# Editing a minibinder against a Caudoviricetes head-to-tail adaptor

The target was the head-to-tail adaptor from an unclassified Caudoviricetes virus.

Target sequence: MTGRTREEVLARIKTYRADLKHWADRFNEQGEMSAFRQVEDLRARIHEMTWVLEALPEQPAPARTVYLLNGPYEGQKARVVPPEDPEALTIRGVIYKLIKDPDTGKSLGAYFWSEDE

Starting binder sequence: SKEELMESFKDLSPILRNLFRILRRAMKDVDSEELKRAGEELLEGTEELLKLIDGGVDDEDELKRYIKAMLSFLKNIVKLLNKVAKEKKRRQ

Every structure and every effect on binding described here came from computation, not from an experiment.

## Variant 1: lysine 75 to methionine

Owing to the edit of binder lysine 75 to methionine, the predicted complex weakened sharply. In the starting design, which remained the baseline, this helix 3 lysine lay against target Asn70 and formed a salt bridge with target Glu74. Methionine has no charge to offer that glutamate, a plausible cause, but the variant could not be placed reliably enough to read its contacts.

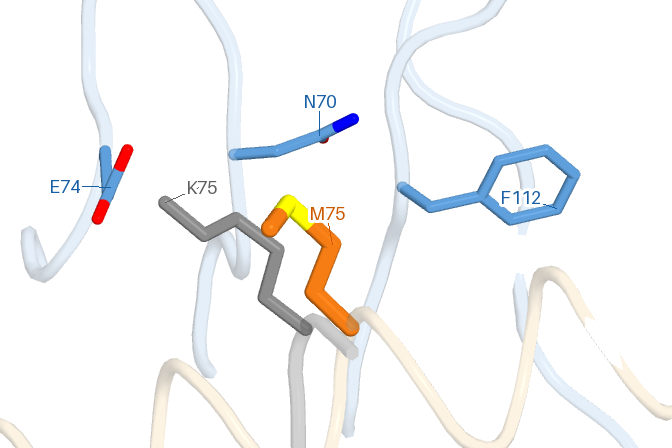
Lysine 75 to methionine, with the old side chain in gray, the new one in orange, and target Asn70, Glu74 and Phe112 in blue. Only one of the repeated predictions is pictured each time, with dashes for its possible hydrogen bonds; the text follows the consensus of the predictions, so the two can differ.

## Variant 2: arginine 25 to histidine

With arginine 25 changed to histidine in helix 1, the binder's modelled engagement with the target faded. The arginine had paired with target Asp103, whereas histidine found no lasting partner, probably because it is shorter and mostly neutral. The edit was dropped.

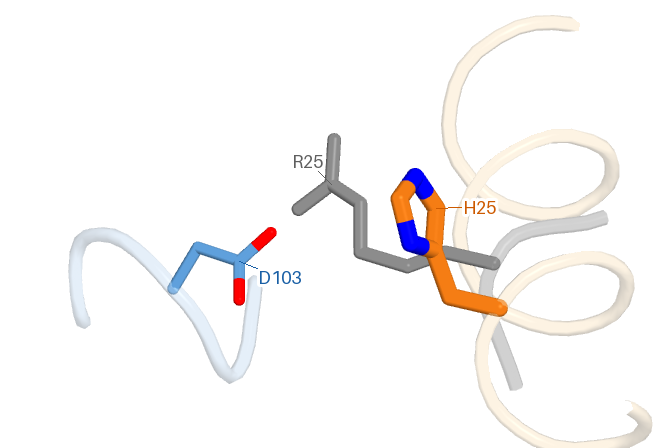
Arginine 25 to histidine, shown with target Asp103.

## Variant 3: serine 8 to tryptophan

Relative to the baseline, serine 8 to tryptophan was predicted to bind far worse. The small helix 1 serine had made a hydrogen bond to target Lys77. A bulky indole may not fit there, though with no trustworthy model of the bound variant, that remained a guess. Serine stayed.

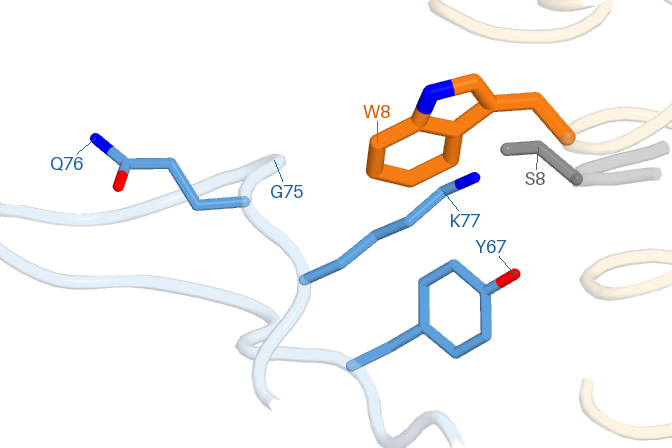
Serine 8 to tryptophan, shown with target Tyr67, Gly75, Gln76 and Lys77.

## Variant 4: leucine 19 to isoleucine

The leucine 19 to isoleucine variant was expected to bind less tightly than the baseline and was set aside. Either side chain reached from helix 1 to target Leu108, but elsewhere binder Leu71 lost contact with target Gly75. Isoleucine branches closer to the backbone and may have shifted how the helices sat, although the local contacts did not explain the loss.

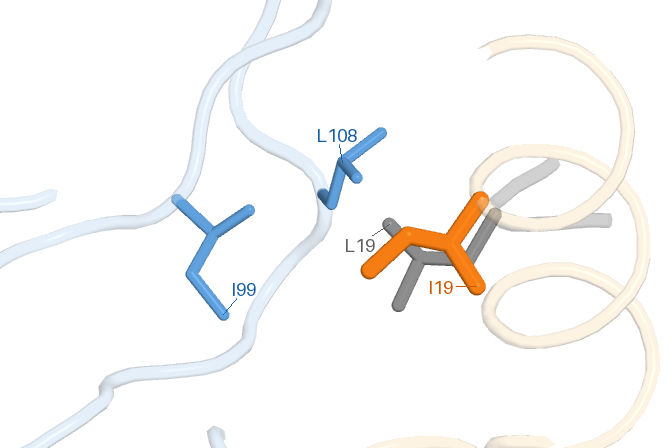
Leucine 19 to isoleucine, shown with target Ile99 and Leu108.

## Variant 5: serine 8 to aspartate

Changing serine 8 to aspartate strengthened the computed complex. The serine's hydrogen bond to target Lys77 gave way to a salt bridge, and the aspartate also hydrogen-bonded to target Tyr67 and rested against both residues. A compact carboxylate seemed well matched to a neighboring amine and hydroxyl, enough to outweigh binder Leu71 slipping off target Gly75. This variant became the baseline.

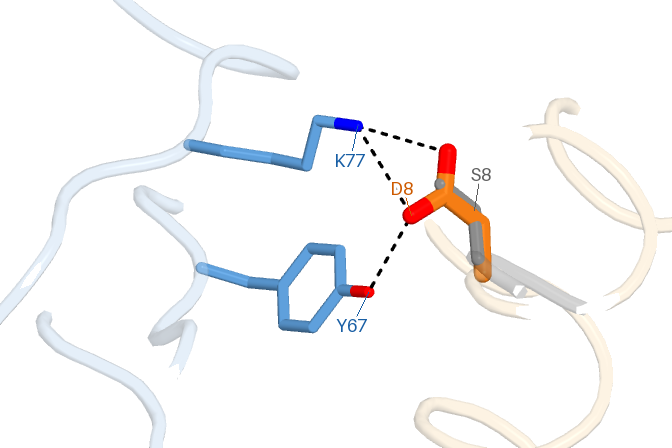
Serine 8 to aspartate, shown with target Tyr67 and Lys77.

## Variant 6: aspartate 11 to asparagine

The aspartate 11 to asparagine variant's predicted engagement with the target intensified. Before and after, this helix 1 residue leaned on target Tyr67 and hydrogen-bonded to it, so the contacts offered no explanation. Possibly the neutral amide preserved the bond while easing repulsion from binder Asp8, one helical turn away. Asn11 joined Asp8 in the baseline.

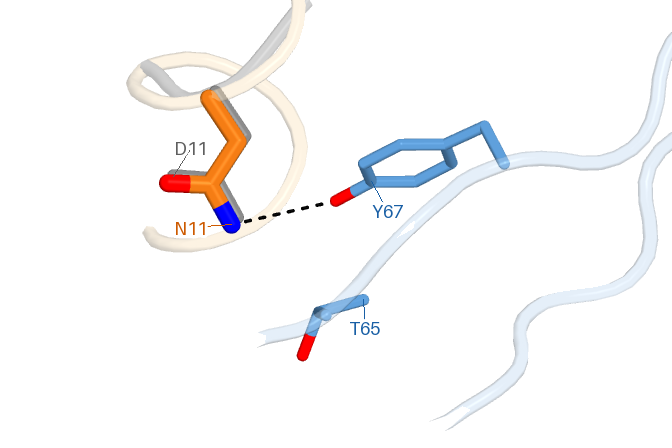
Aspartate 11 to asparagine, shown with target Thr65 and Tyr67.

## Variant 7: lysine 75 to methionine

Compared with the updated baseline, lysine 75 to methionine was computed to bind worse. Methionine settled against target Leu69, Asn70 and Glu74, but the lysine's salt bridge to Glu74 was gone. The added nonpolar contact apparently could not replace the charge pair, and lysine was retained.

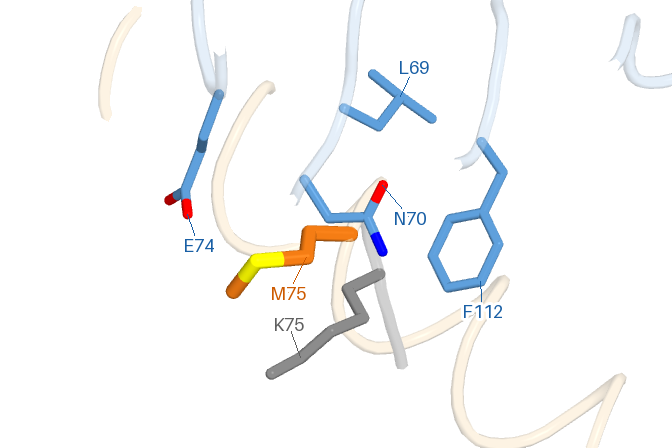
Lysine 75 to methionine, shown with target Leu69, Asn70, Glu74 and Phe112.

## Variant 8: glutamate 44 to alanine

The glutamate 44 to alanine variant was expected to bind about as well as the baseline. This position lay on helix 2, and neither side chain kept up any contact with the target, which probably explained the indifference. The edit was not carried forward.

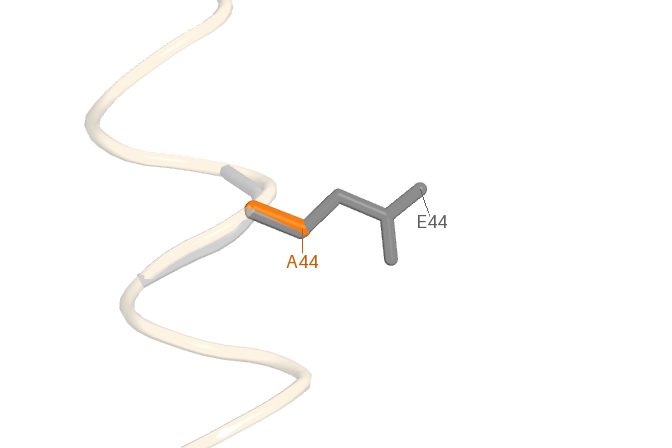
Glutamate 44 to alanine, with no target residue near enough to draw.

## Variant 9: glutamate 4 to aspartate

After the edit of glutamate 4 to aspartate, the modelled complex held about as before. In the baseline, this glutamate near the start of helix 1 formed a salt bridge with target Lys77, which the shorter aspartate did not maintain. That bridge seemed dispensable, perhaps because binder Asp8 already paired with the same lysine. The baseline kept Glu4.

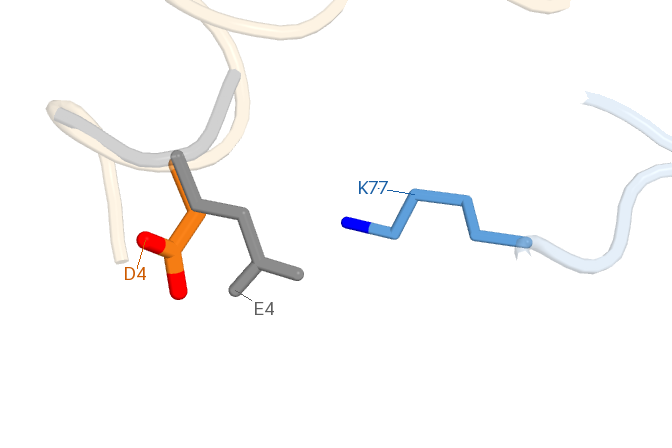
Glutamate 4 to aspartate, shown with target Lys77.

## Variant 10: leucine 71 to asparagine

With leucine 71 changed to asparagine, predicted engagement fell, and the edit was discarded. From helix 3, the leucine had only grazed target Tyr67, Leu69 and Gly75. Asparagine still brushed Leu69 and Gly75 but no longer reached Tyr67. Even loose nonpolar cover may suit this patch better than an amide that needs hydrogen-bond partners.

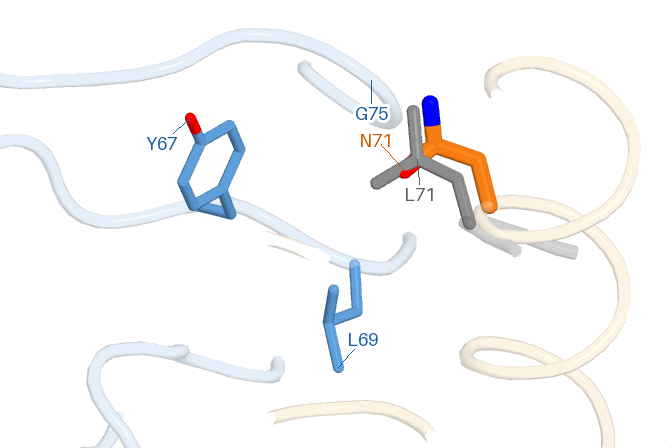
Leucine 71 to asparagine, shown with target Tyr67, Leu69 and Gly75.

## Variant 11: valine 78 to histidine

Relative to the baseline, valine 78 to histidine was predicted to bind much worse. The helix 3 valine had sat against target Phe112, and histidine touched target Ile99 as well. Nearby, binder Lys79 came away from Phe112, while binder Lys75 gained packing against target Glu74. A larger, polar ring was probably a poor match for this hydrophobic spot, and valine stayed.

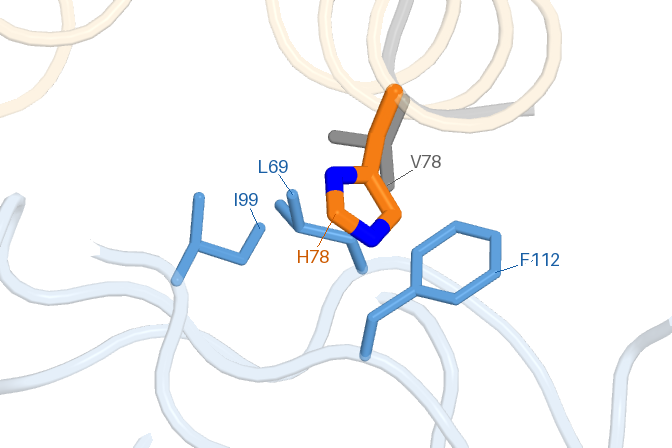
Valine 78 to histidine, shown with target Leu69, Ile99 and Phe112.

## Variant 12: valine 78 to phenylalanine

The valine 78 to phenylalanine variant was expected to hold the target less tightly than the baseline and was not kept. Like histidine, phenylalanine added target Ile99 to the existing contact with target Phe112, but its penalty was smaller. Together, the two variants suggested that bulk was costly here and that polarity added to the cost.

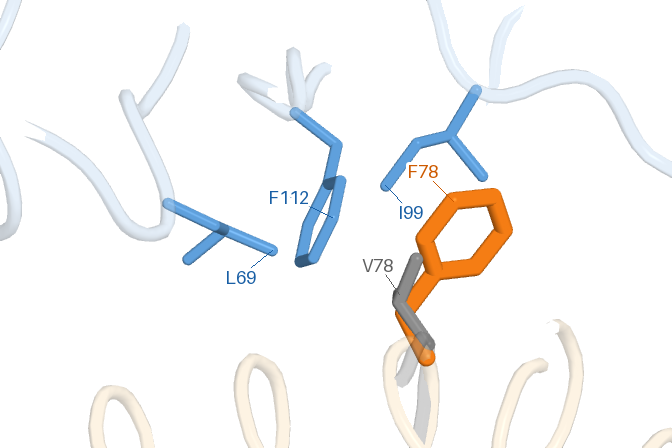
Valine 78 to phenylalanine, shown with target Leu69, Ile99 and Phe112.

## Variant 13: leucine 19 to tyrosine

Owing to the edit of leucine 19 to tyrosine, the computed complex weakened. Tyrosine kept the contact with target Leu108 and extended to target Ile99, while Leu108 exchanged binder Asn18 for binder Ile22 as a neighbor. As with isoleucine, a different shape seemed to disturb the surrounding fit. Leucine remained.

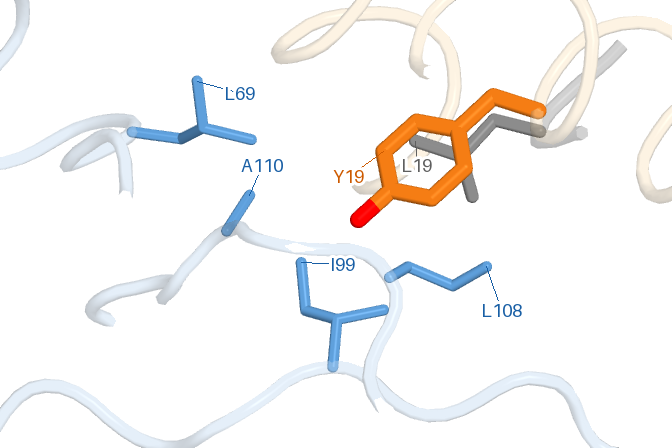
Leucine 19 to tyrosine, shown with target Leu69, Ile99, Leu108 and Ala110.

## Variant 14: arginine 25 to lysine

The arginine 25 to lysine variant's modelled engagement remained roughly steady. In this baseline the arginine only skimmed target Asp103, whereas lysine formed a salt bridge with it. Taken with the histidine result, this suggested that a long, positive side chain near the aspartate mattered more than the exact pairing. The baseline kept arginine.

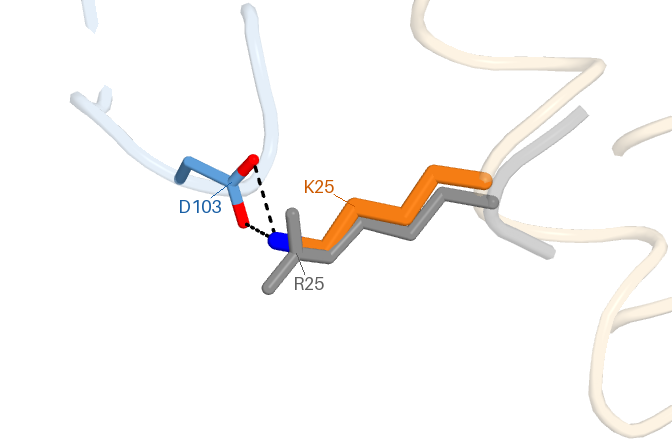
Arginine 25 to lysine, shown with target Asp103.

## Variant 15: lysine 79 to aspartate

Against the baseline, lysine 79 to aspartate was predicted to bind better. The helix 3 lysine had lain against target Phe112, and aspartate instead made a hydrogen bond to target Asn70, whose amide is a natural donor for a carboxylate.

Contacts changed along helix 1 too. Binder Ile15 gained target Tyr67 and Ala110, binder Leu19 moved from target Leu108 to Ile99, and binder Ile22 left target Asp101. The benefit may have come from the new bond, this wider reseating or both. Asp79 was carried forward with Asp8 and Asn11.

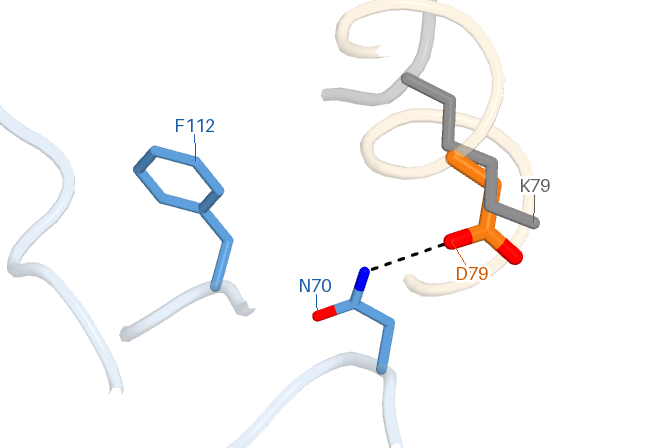
Lysine 79 to aspartate, shown with target Asn70 and Phe112.

## Variant 16: lysine 68 to phenylalanine

The lysine 68 to phenylalanine variant was expected to bind about as tightly as the baseline. Neither residue at this helix 3 position engaged the target consistently, so the aromatic ring presumably had nothing to bury itself against. The edit was left out.

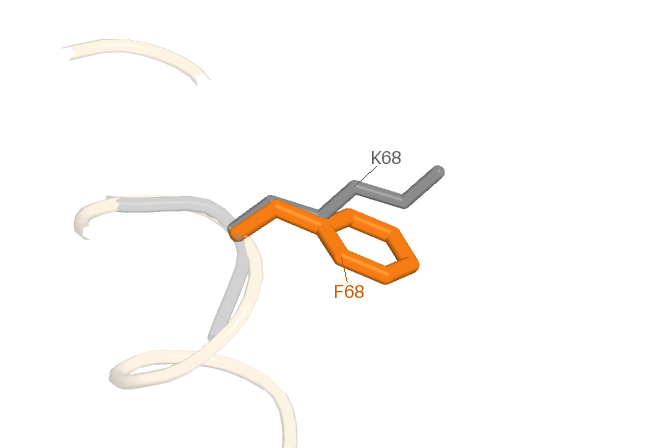
Lysine 68 to phenylalanine, with no target residue close enough to show.

## Variant 17: lysine 75 to methionine

On the baseline carrying Asp79, changing lysine 75 to methionine greatly weakened the predicted complex. Methionine touched target Leu69 and Glu74 but gave up the Glu74 salt bridge and the contact with target Asn70. Binder Val78 also lost Asn70, and binder Asn82 lost its hydrogen bond to the backbone of target Trp113. The lysine, which was retained, appeared to anchor this stretch of helix 3.

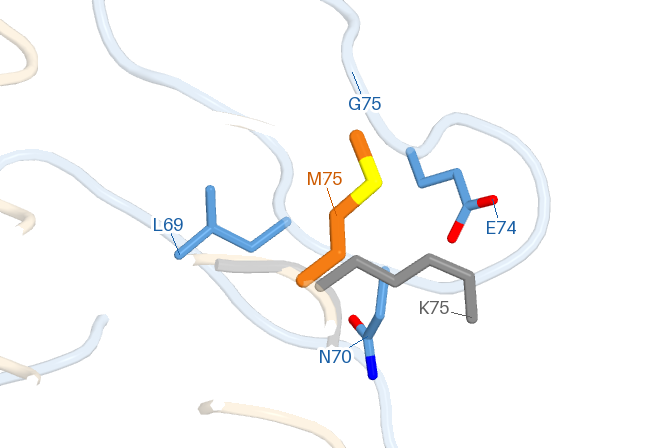
Lysine 75 to methionine, shown with target Leu69, Asn70, Glu74 and Gly75.

## Variant 18: phenylalanine 73 to lysine

With phenylalanine 73 changed to lysine, computed engagement stayed about level. Although this helix 3 position lay beside interface residues, it had no persistent target contact in either form, probably the reason such a drastic swap mattered little. The baseline was unchanged.

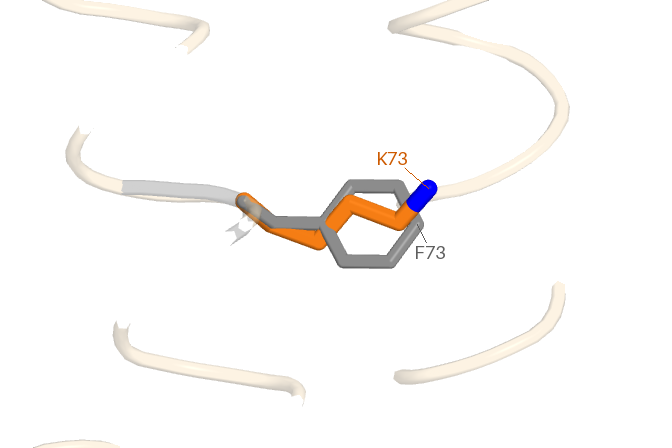
Phenylalanine 73 to lysine, with no target residue within drawing range.

## Variant 19: asparagine 76 to arginine

Relative to the baseline, asparagine 76 to arginine was predicted to bind about the same. The helix 3 asparagine had no regular partner on the target, and arginine found none despite its length and charge. The edit was not adopted.

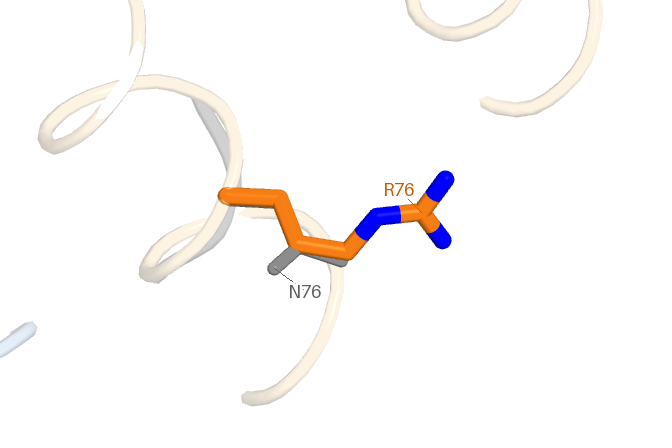
Asparagine 76 to arginine, with no target residue near enough to appear.

## The final design

The best design combined serine 8 to aspartate, aspartate 11 to asparagine and lysine 79 to aspartate. It was predicted to bind far better than the starting design, and its interface was modelled with confidence.

Final binder sequence: SKEELMEDFKNLSPILRNLFRILRRAMKDVDSEELKRAGEELLEGTEELLKLIDGGVDDEDELKRYIKAMLSFLKNIVDLLNKVAKEKKRRQ

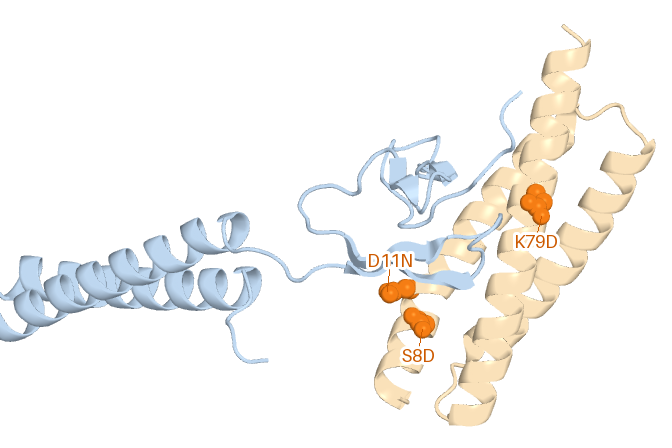
The whole final complex, with the target in pale blue, the binder in pale orange and the side chains that differ from the start as orange spheres.

## What this target wanted from a binder

On binder helix 1, the predictions favored a small acidic residue at position 8 for target Tyr67 and Lys77, a neutral amide at 11 for Tyr67, and leucine at 19. They also favored arginine or lysine at 25, facing target Asp103. Binder Arg21 paired with target Asp101 and Asp103, while binder Leu12, Ile15, Asn18 and Ile22 supplied packing, though no edit tested these positions.

On helix 3, the predictions favored leucine at 71, a positive charge at 75 for target Glu74, a small hydrophobic residue at 78 against target Leu69 and Phe112, and aspartate at 79 for target Asn70. Binder Leu74 and Asn82, also untested, met target Leu69 and the Trp113 backbone, respectively.

The predictions argued against removing the charge at binder position 25 or 75, placing rings at 8, 19 or 78, using isoleucine at 19, or making 71 polar. Edits at 4, 44, 68, 73 and 76 made little difference. Touching more of the target did not by itself improve predicted binding, and the gains came from short polar side chains placed beside suitable partners.